Substitutions in a nanobody against a phytoplasma DUF2963 protein

The target was a DUF2963 domain-containing protein from Candidatus Phytoplasma solani, possibly just one domain of it: MIEKEIFYLNKEKNKIDYIKEYDKETQKLFKIFYYCFDGKTIMFINEYDEETQMLIKETNYYFMKEKIHYISKYEYNKKLCINVKIKDIFFLLDGKTINYIKEYDKEEQRLIRYIKYYTNGQIECIQEYLTPETTCFPNTEPQILIKETFYRDDGKTIHLIKEYDKGDRGKDTLIKIIDEKVCCQCLLKYS

The starting nanobody (VHH) was: QVQLVESGGGLVQAGGSLRLSCTASGRTSSILFMAWFRQAPGKEREFLATVYLPDDSTYYMDSVKGRFTISRDKGKNTVYLQMDSLKPEDTAVYYCTAVSGGYGRLLYWGQGTQVTVSS

A model of the two together, with the target as the first chain:
């Protein structure tokens, strides 16, 4: 059972500012709809875990289009006593087709994986980044790309892998290329 | 924390033009929208125009569409409101706002700048 509380921008109560939704039995907040300043178009939606009351999901819409732009997902980090973002899912302008996904380390809030999709919904590229726990200079190092995997548009055939050295200066240095479809003498098995 | 600094208000004759500016400082990377509101004496605060920062798309209320233009300078975190063909009815305090996402909605307001349009 859901109970709604509506907040308005104006005294005439015809322009919505936000709507809170509560579980009627527990009286716990679980969802807030935030509206654009026109008072009728949703800007974004926040969802909360009823037990912990912590933010778990944010759905953001393309401006004035009622189409999803991105979804952010959060988890509670007990060591830091805060919610931390773990995932962003970005959509194309249709609000339905995934464009790319970003995944983050729970402990340090750093990007660890980026997944790009073809418009047909198949994986185009996966980028992998160095995790903070393996760095010599935690919290001060830039985001370091260590691997890229490129797929053909069937989402299954790998056609290129690039591997990078971490570099002393925090720069990515390309050290290895593997192309599984190219049989040529310039293809390195890195030996 | 975001801080908004407005400028450009003043006295102008009917039919004239003014350009307001609003510069955001602080933790600006999370800002999704910047917008202009106004409040005339004895009236409720009125939304005028907004820009969605990720793609620069804009939206105008009908009351100002065609006369007012919102724009921005990406390099300076600054939003402008160009106000043309001003009327005495446009006399108000004009406010800049910013909306941040993540961890709930964070809404920031400038202190406002007075615009007075004389007959």
């Amino acid at each position: 059972m859901i109970e709604k509380e509506i907040f308005y921008l104006n005294k005439e109560k015809n322009k919505i500012d936000y709507i809170k939704e509560y579980d009627k039995e527990t009286q716990k907040l679980f969802k807030i709809f935030y509206y654009c300043f026109d008072g009728k178009t949703i800007m974004f939606i926040n969802e909360y875990d009823e037990e912990t009351q912590m933010l778990i999901k944010e759905t953001n819409y393309y401006f004035m289009k009622e189409k999803i732009h991105y979804i952010s997902k959060y988890e509670y980090n007990k060591k830091l006593c805060i919610n931390v973002k773990i995932k962003d899912i970005f959509f194309l302008l249709d609000g339905k087709t995934i464009n790319y996904i970003k995944e983050y380390d729970k402990e340090e809030q750093r990007l660890i994986r980026y997944i790009k999709y073809y418009t047909n919904g198949q994986i185009e590229c996966i980028q992998e980044y160095l995790t903070p726990e393996t760095t010599c200079f935690p919290n001060t190092e830039p985001q370091i790309l260590i691997k890229e995997t490129f797929y053909r548009d069937d989402g299954k055939t790998i056609h290129l892998i690039k591997e990078y050295d971490k570099g002393d200066r925090g720069k990515d240095t390309l050290i290895k290329i593997i192309d599984e479809k190219v049989c040529c003498q310039c293809l390195l098995k890195y030996s | 924390q975001v801080q908004l600094v407005e400028s450009g208000g003043g006295l102008v004759q009917a039919g004239g033009s003014l350009r307001l500016s609003c510069t955001a400082s602080g933790r600006t990377s999370s800002i999704l929208f910047m917008a202009w509101f106004r409040q005339a004496p004895g009236k409720e605060r009125e939304f005028l125009a907004t820009v969605y920062l990720p793609d620069d798309s804009t939206y105008y209320m009908d009351s100002v569409k065609g006369r007012f233009t919102i724009s921005r300078d990406k390099g300076k975190n600054t939003v402008y409101l160009q106000m043309d063909s001003l009327k005495p009815e446009d006399t108000a305090v004009y406010y800049c706002t910013a909306v941040s996402g993540g961890y709930g909605r964070l809404l920031y307001w400038g202190q406002g700048t007075q615009v007075t349009v004389s007959s």

The site lay across target strands carrying Asp17, Tyr34, Met43, Phe44, Asn46, Glu58, Asn60 and His69, with Phe37, Asp38, Phe63 and Met64 in adjoining loops. The nanobody met this largely aromatic surface with all three CDRs and part of its framework. Numbering is sequential along each chain and follows no antibody scheme.

All structures and effects here came from a prediction model, and real binding may differ. Each variant was built on, and compared with, the best design so far, called the incumbent.

Tyr103Trp, in CDR3, was predicted to be damaging. The tyrosine had rested against target Tyr74 and Asn83 and hydrogen-bonded to the Asn83 backbone. With tryptophan, the nanobody could not be placed with confidence. The larger ring, which lacks the hydroxyl, may have fitted poorly there.

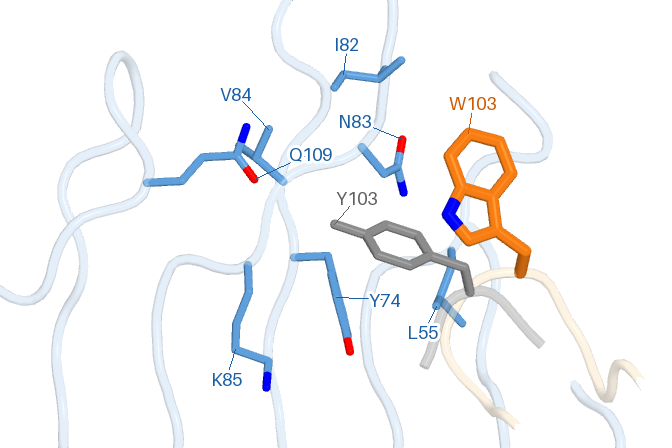
Tyr103Trp near target Tyr74 and Asn83, with the old side chain in gray, the new one in orange and target residues in blue. In every panel, a dashed line is a polar contact in that particular model; the description keeps to bonds found in a majority of the models.

Thr97Val + Arg105Asp, both in CDR3, was predicted to be severely damaging, and no reliable complex emerged. Thr97 had only grazed target Phe37, whereas Arg105 had formed a salt bridge with target Asp17 and lain against Tyr34 and Phe44. Putting a negative charge opposite Asp17 was the likelier culprit, although the pair could not separate the two effects.

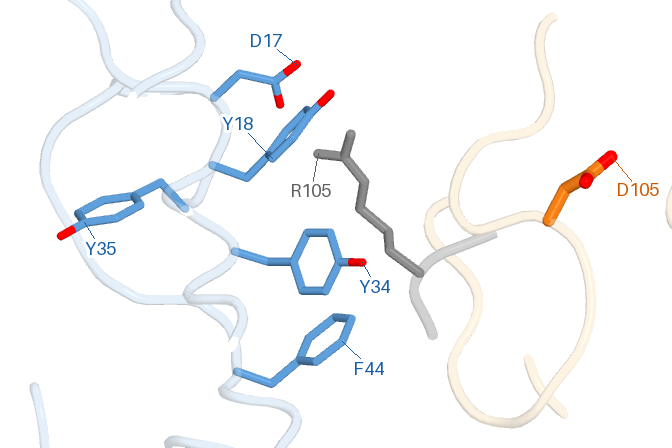
Arg105Asp overlaid on the earlier design's pose, near target Asp17, Tyr34 and Phe44.

Ser100Thr was predicted to be tolerated. Both side chains at this CDR3 position just brushed target Phe44, so the added methyl group apparently found little to do. The starting design remained the incumbent.

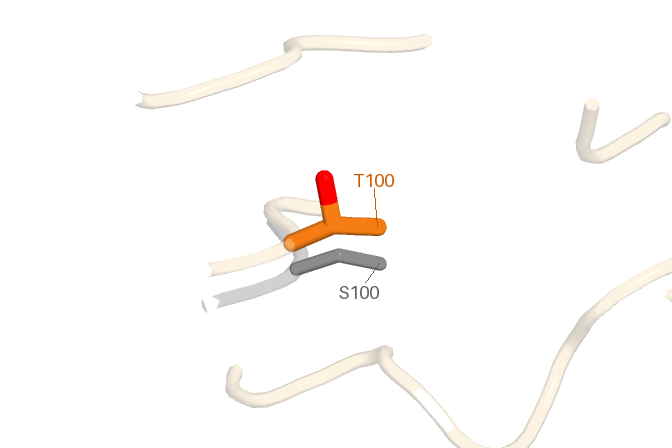
Ser100Thr, with no target residue close enough to be drawn.

For Arg105Tyr, the prediction was heavily damaging. A tyrosine might in principle pack with target Tyr34 and Phe44, but it could not reproduce the salt bridge to Asp17, and the binding pose became uncertain. An aromatic ring seemed a poor replacement for a long, positively charged side chain.

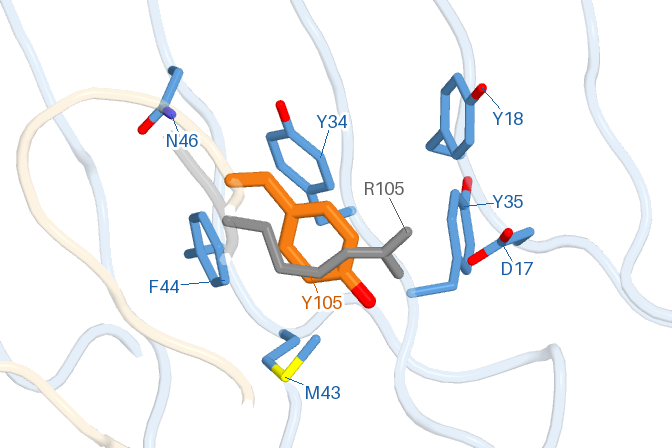
Arg105Tyr beside target Asp17, Tyr34 and Phe44.

Ser57Thr, in CDR2, was predicted to be strongly advantageous and became the incumbent. Serine had scarcely reached target Phe63, while threonine packed against it. The extra methyl group plausibly helped enclose a ring already contacted by the nanobody's Phe33, Thr50, Tyr52 and Tyr59. Over in CDR3, the Gly102 backbone also gained a hydrogen bond to target Tyr74.

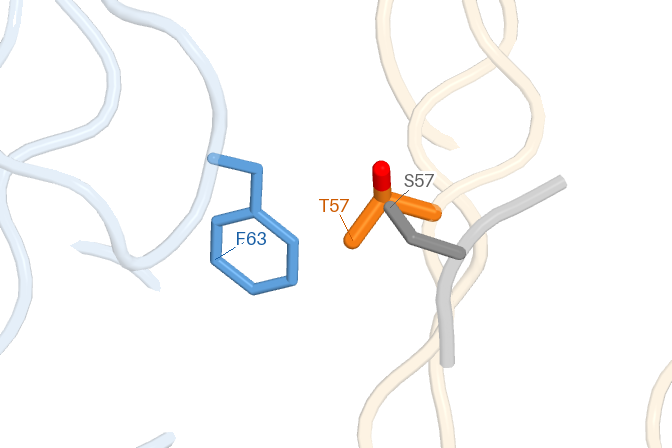
Ser57Thr next to target Phe63.

Gly102Leu was predicted to be very damaging. The glycine had hydrogen-bonded through its backbone to target Glu58 and Tyr74, but leucine made no lasting contact and the nanobody shifted. Arg105 picked up target Met43 and Asn60, while Leu32, Tyr59 and Val99 lost their packing on target Phe44, Asp38 and Met43, respectively. A side chain here may have prevented the loop's close approach.

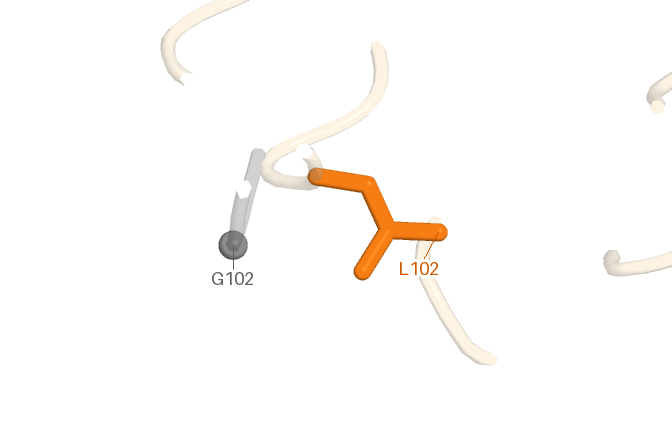
Gly102Leu with the earlier nanobody overlaid on the variant's pose and no target residue near enough to draw.

Leu106Val was predicted to be advantageous, and it was carried forward alongside Thr57. Neither residue at this CDR3 position touched the target consistently, and the Gly102 hydrogen bond to target Tyr74 disappeared, so the contacts did not explain the gain. An indirect effect on loop shape was possible.

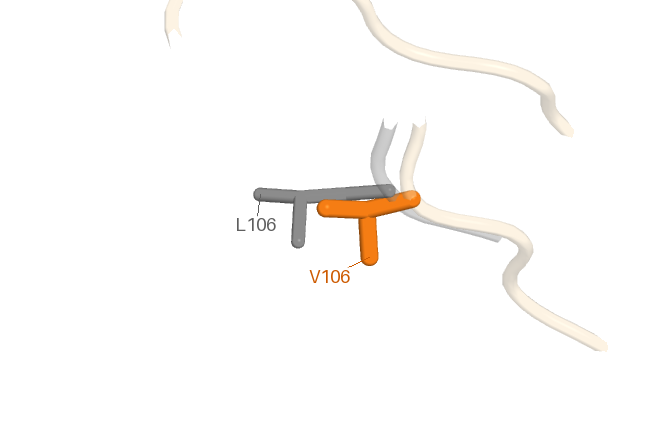
Leu106Val, with no target residue within drawing distance.

Gly102Val was predicted to be severely damaging. The incumbent's glycine had a backbone hydrogen bond to target Glu58, whereas the variant could not be docked convincingly. Together with the leucine result, this suggested that the loop needed either glycine's small size or its freedom to adopt unusual backbone angles.

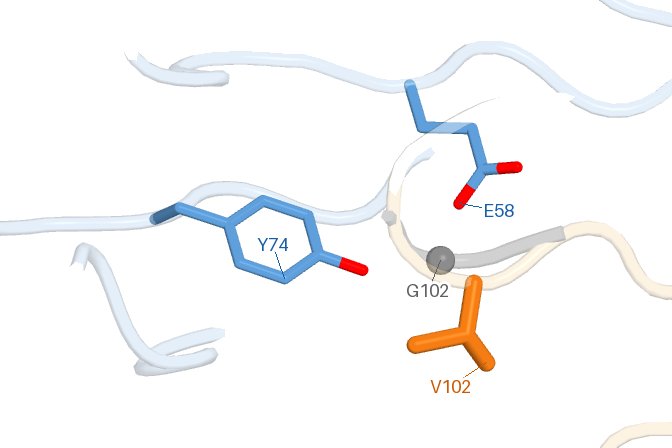
Gly102Val near target Glu58 and Tyr74.

With Arg105Gln, the predicted effect was strongly damaging. Glutamine is polar and flexible, but shorter than arginine and uncharged, and it kept no stable hold on target Asp17, Tyr34 or Phe44. The pose moved, separating the nanobody's Tyr52 from the target Tyr61 backbone, Tyr59 from target Asp38 and Leu107 from target Phe37. Polarity alone appeared insufficient.

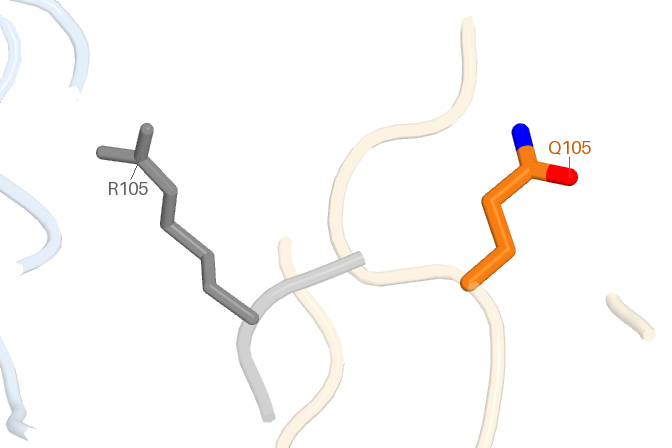
Arg105Gln with the earlier nanobody superimposed on the variant's pose and no target residue close enough to show.

Arg105Trp was predicted to be highly damaging as well, leaving no trustworthy pose. Tryptophan offered a broad surface for target Tyr34 and Phe44 but no charge for Asp17. Every replacement tried at this position had removed the positive charge, which pointed to the salt bridge, perhaps together with arginine's reach, as an anchor for CDR3.

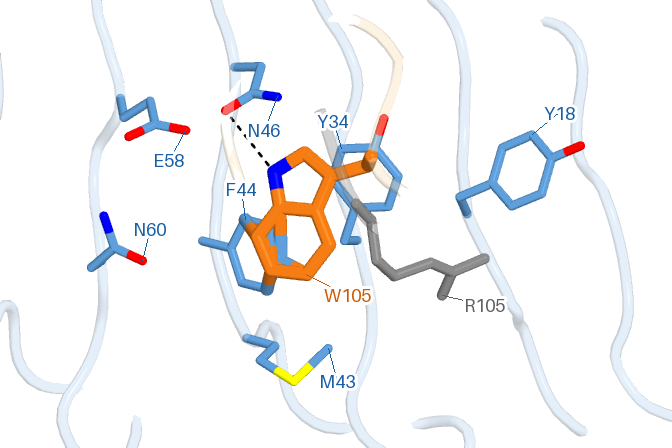
Arg105Trp among target Tyr34, Met43, Phe44 and Asn46.

Phe33Ile, in CDR1, was predicted to be very damaging. Isoleucine still touched target Met43 and Phe63, as phenylalanine had, but its neighbors suffered. Leu32 lost target Phe44, and Tyr52 lost both its packing on target His69 and its hydrogen bond to the Tyr61 backbone. The flat ring may have supported the surrounding residues in a way that a branched side chain could not.

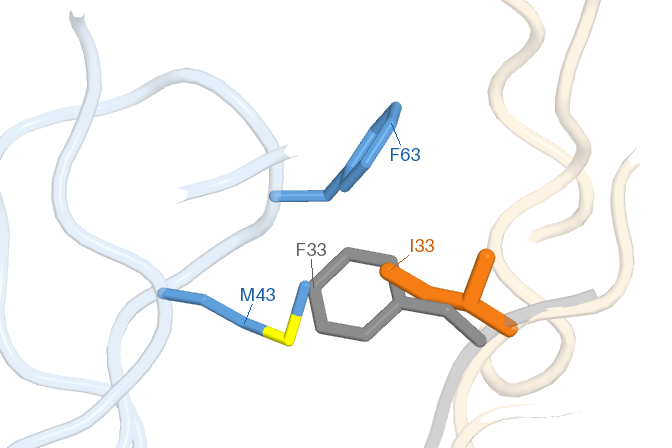
Phe33Ile beside target Met43 and Phe63.

Gly101Asn + Gly104Glu, both in CDR3, was predicted to be advantageous, and the pair joined the incumbent. Gly101 had barely reached target Phe44 and Glu58. Asparagine packed against both and hydrogen-bonded to Asn46 and Glu58, a good role for an amide that can both donate and accept. Glu104 only skimmed target Tyr34 and Asn46, as the glycine had, along with Tyr48. Elsewhere, the Gly102 backbone switched from target Glu58 to Asn46, Val99 gained packing on target Phe44, and Tyr52 gained a hydrogen bond to target Asn60. The contacts pointed toward Asn101, but neither substitution was tested alone.

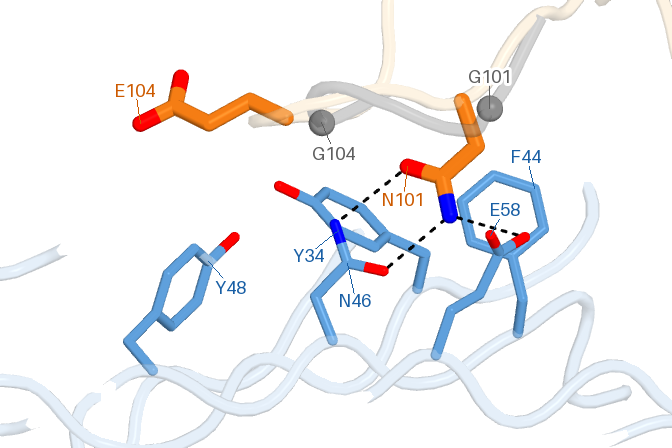
Gly101Asn + Gly104Glu with target Tyr34, Phe44, Asn46, Tyr48 and Glu58.

Pro54Val, in CDR2, was predicted to be damaging. Valine packed on target His69, which proline had hardly touched, but hydrogen bonds were lost from Tyr52 to the target Tyr61 backbone, from Gly102 to target Asn46 and from Arg105 to the target Tyr35 backbone. Proline's rigidity may have been worth more than the added contact.

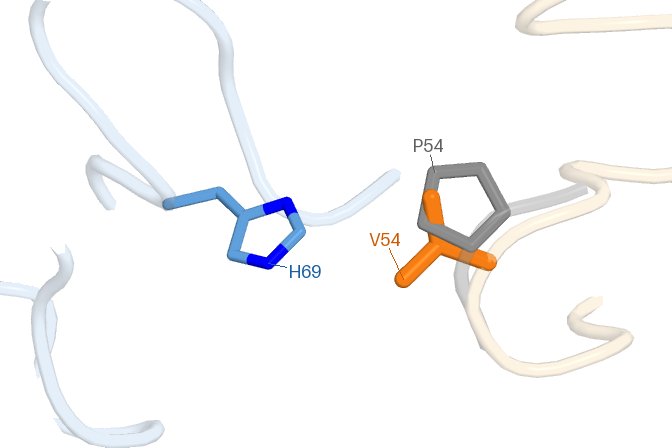
Pro54Val next to target His69.

Leu32Thr + Val99Phe, in CDR1 and CDR3, was predicted to be severely damaging. Both original residues had packed on target Phe44, and neither replacement did, although Phe99 retained target Phe37 and Met43. The nanobody shifted, bringing its framework Glu44 against target Asn10 and Lys11, while its Phe33, Ala35 and Phe47 lost target Met43, Phe37 and Asp38, respectively. Lost hydrophobic surface at position 32, crowding at 99, or both could have been responsible.

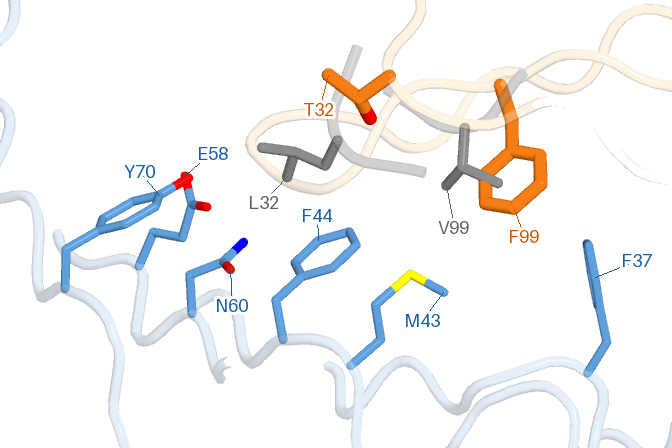
Leu32Thr + Val99Phe near target Phe37, Met43 and Phe44.

Phe33Gly was predicted to be heavily damaging. In the incumbent, the ring bridged target Met43, Phe44 and Phe63, and glycine reached none of them. The nanobody's Phe47, Val99 and Tyr103 also lost their contacts with target Asp38, Phe44 and Gln53, respectively. Removing the side chain probably left a hole in the hydrophobic center of the interface.

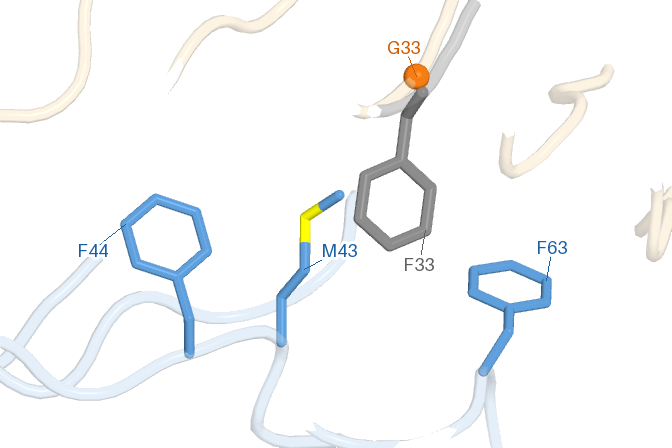
Phe33Gly with target Met43, Phe44 and Phe63.

Glu104Gln was predicted to be tolerated. Glutamate had made only glancing contact with target Tyr34, Asn46 and Tyr48, while glutamine settled against target Ile32 with no net benefit. The negative charge therefore seemed dispensable, though the incumbent kept Glu104.

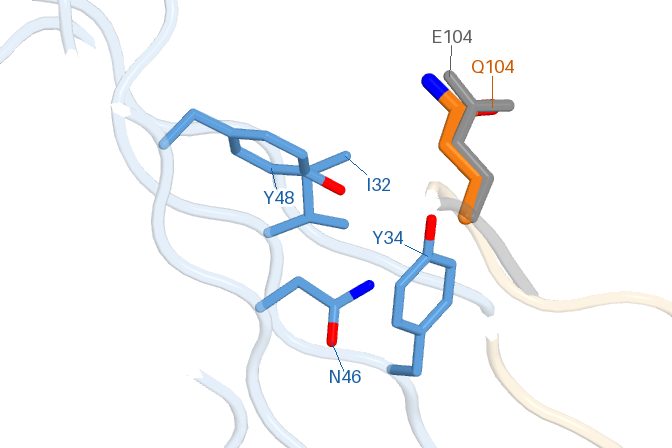
Glu104Gln near target Ile32, Tyr34, Asn46 and Tyr48.

Leu53Ile, in CDR2, was likewise predicted to be tolerated, and it was not carried forward. Neither isomer made sustained contact with the target. The Gly102 backbone lost its hydrogen bond to target Asn46 at no apparent cost, a reason not to read too much into any one modelled bond.

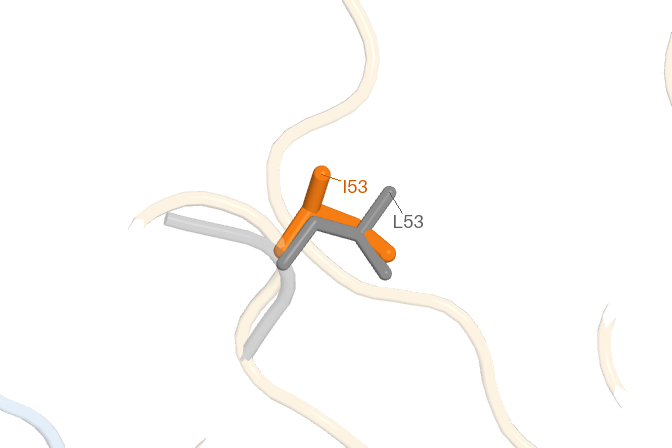
Leu53Ile, with no target residue near enough to be shown.

The prediction for Phe33Leu was damaging. Leucine kept target Met43 and Phe63 but missed Phe44. The nanobody's Phe47 and Tyr59 lost target Asp38, and Tyr52 lost its hydrogen bond to the target Tyr61 backbone. New contacts from its Glu44 to target Lys11 and from Glu104 to target Ile32 did not compensate. Leucine cost less than isoleucine or glycine had, but none seemed able to fill the space as the aromatic ring did.

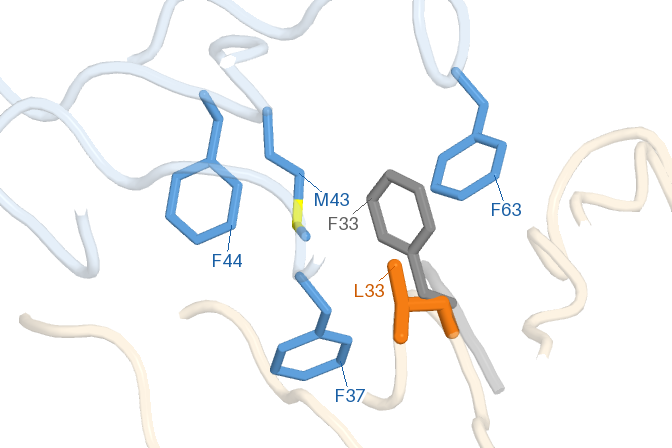
Phe33Leu among target Phe37, Met43, Phe44 and Phe63.

The best design overall carried Ser57Thr + Gly101Asn + Gly104Glu + Leu106Val. It was predicted to be far better than the start, with a confidently modelled interface. Its sequence was: QVQLVESGGGLVQAGGSLRLSCTASGRTSSILFMAWFRQAPGKEREFLATVYLPDDTTYYMDSVKGRFTISRDKGKNTVYLQMDSLKPEDTAVYYCTAVSNGYERVLYWGQGTQVTVSS

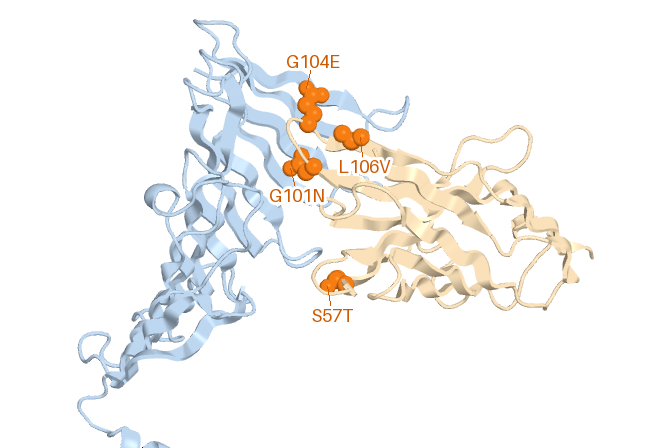
The whole final complex, with the target in pale blue, the nanobody in pale orange and the side chains that differ from the start as orange spheres.

For this target, the predictions favored a closely fitted hydrophobic center. The nanobody's Phe33 spanned target Met43, Phe44 and Phe63 and did best as an aromatic ring, with Leu32 and Val99 helping to cover Phe44. Target Phe63 was enclosed by the nanobody's Thr50, Tyr52, Thr57 and Tyr59, with threonine clearly preferred over serine at 57. Target Phe37 was covered by the nanobody's Ala35, Phe37, Phe47, Val99 and Leu107, although these were never varied singly.

Around that center, the predictions favored specific polar partners. Arg105 supplied a long, positively charged side chain for target Asp17, and Tyr52 hydrogen-bonded to target Asn60, His69 and the Tyr61 backbone. The amide of Asn101, introduced together with Glu104, suited target Asn46 and Glu58. Position 102 did best as glycine, and 103 preferred tyrosine to tryptophan, though Tyr103 ended up against target Tyr48, Gln53 and Met54, away from its original partners. Valine was favored at 106 for no evident reason, and positions 53, 100 and 104 accepted conservative changes.

The changes to avoid, according to these predictions, were removing the charge at 105, adding bulk at 102, replacing the ring at 33, giving up Pro54 for extra packing, and combining a smaller polar residue at 32 with a bulky one at 99.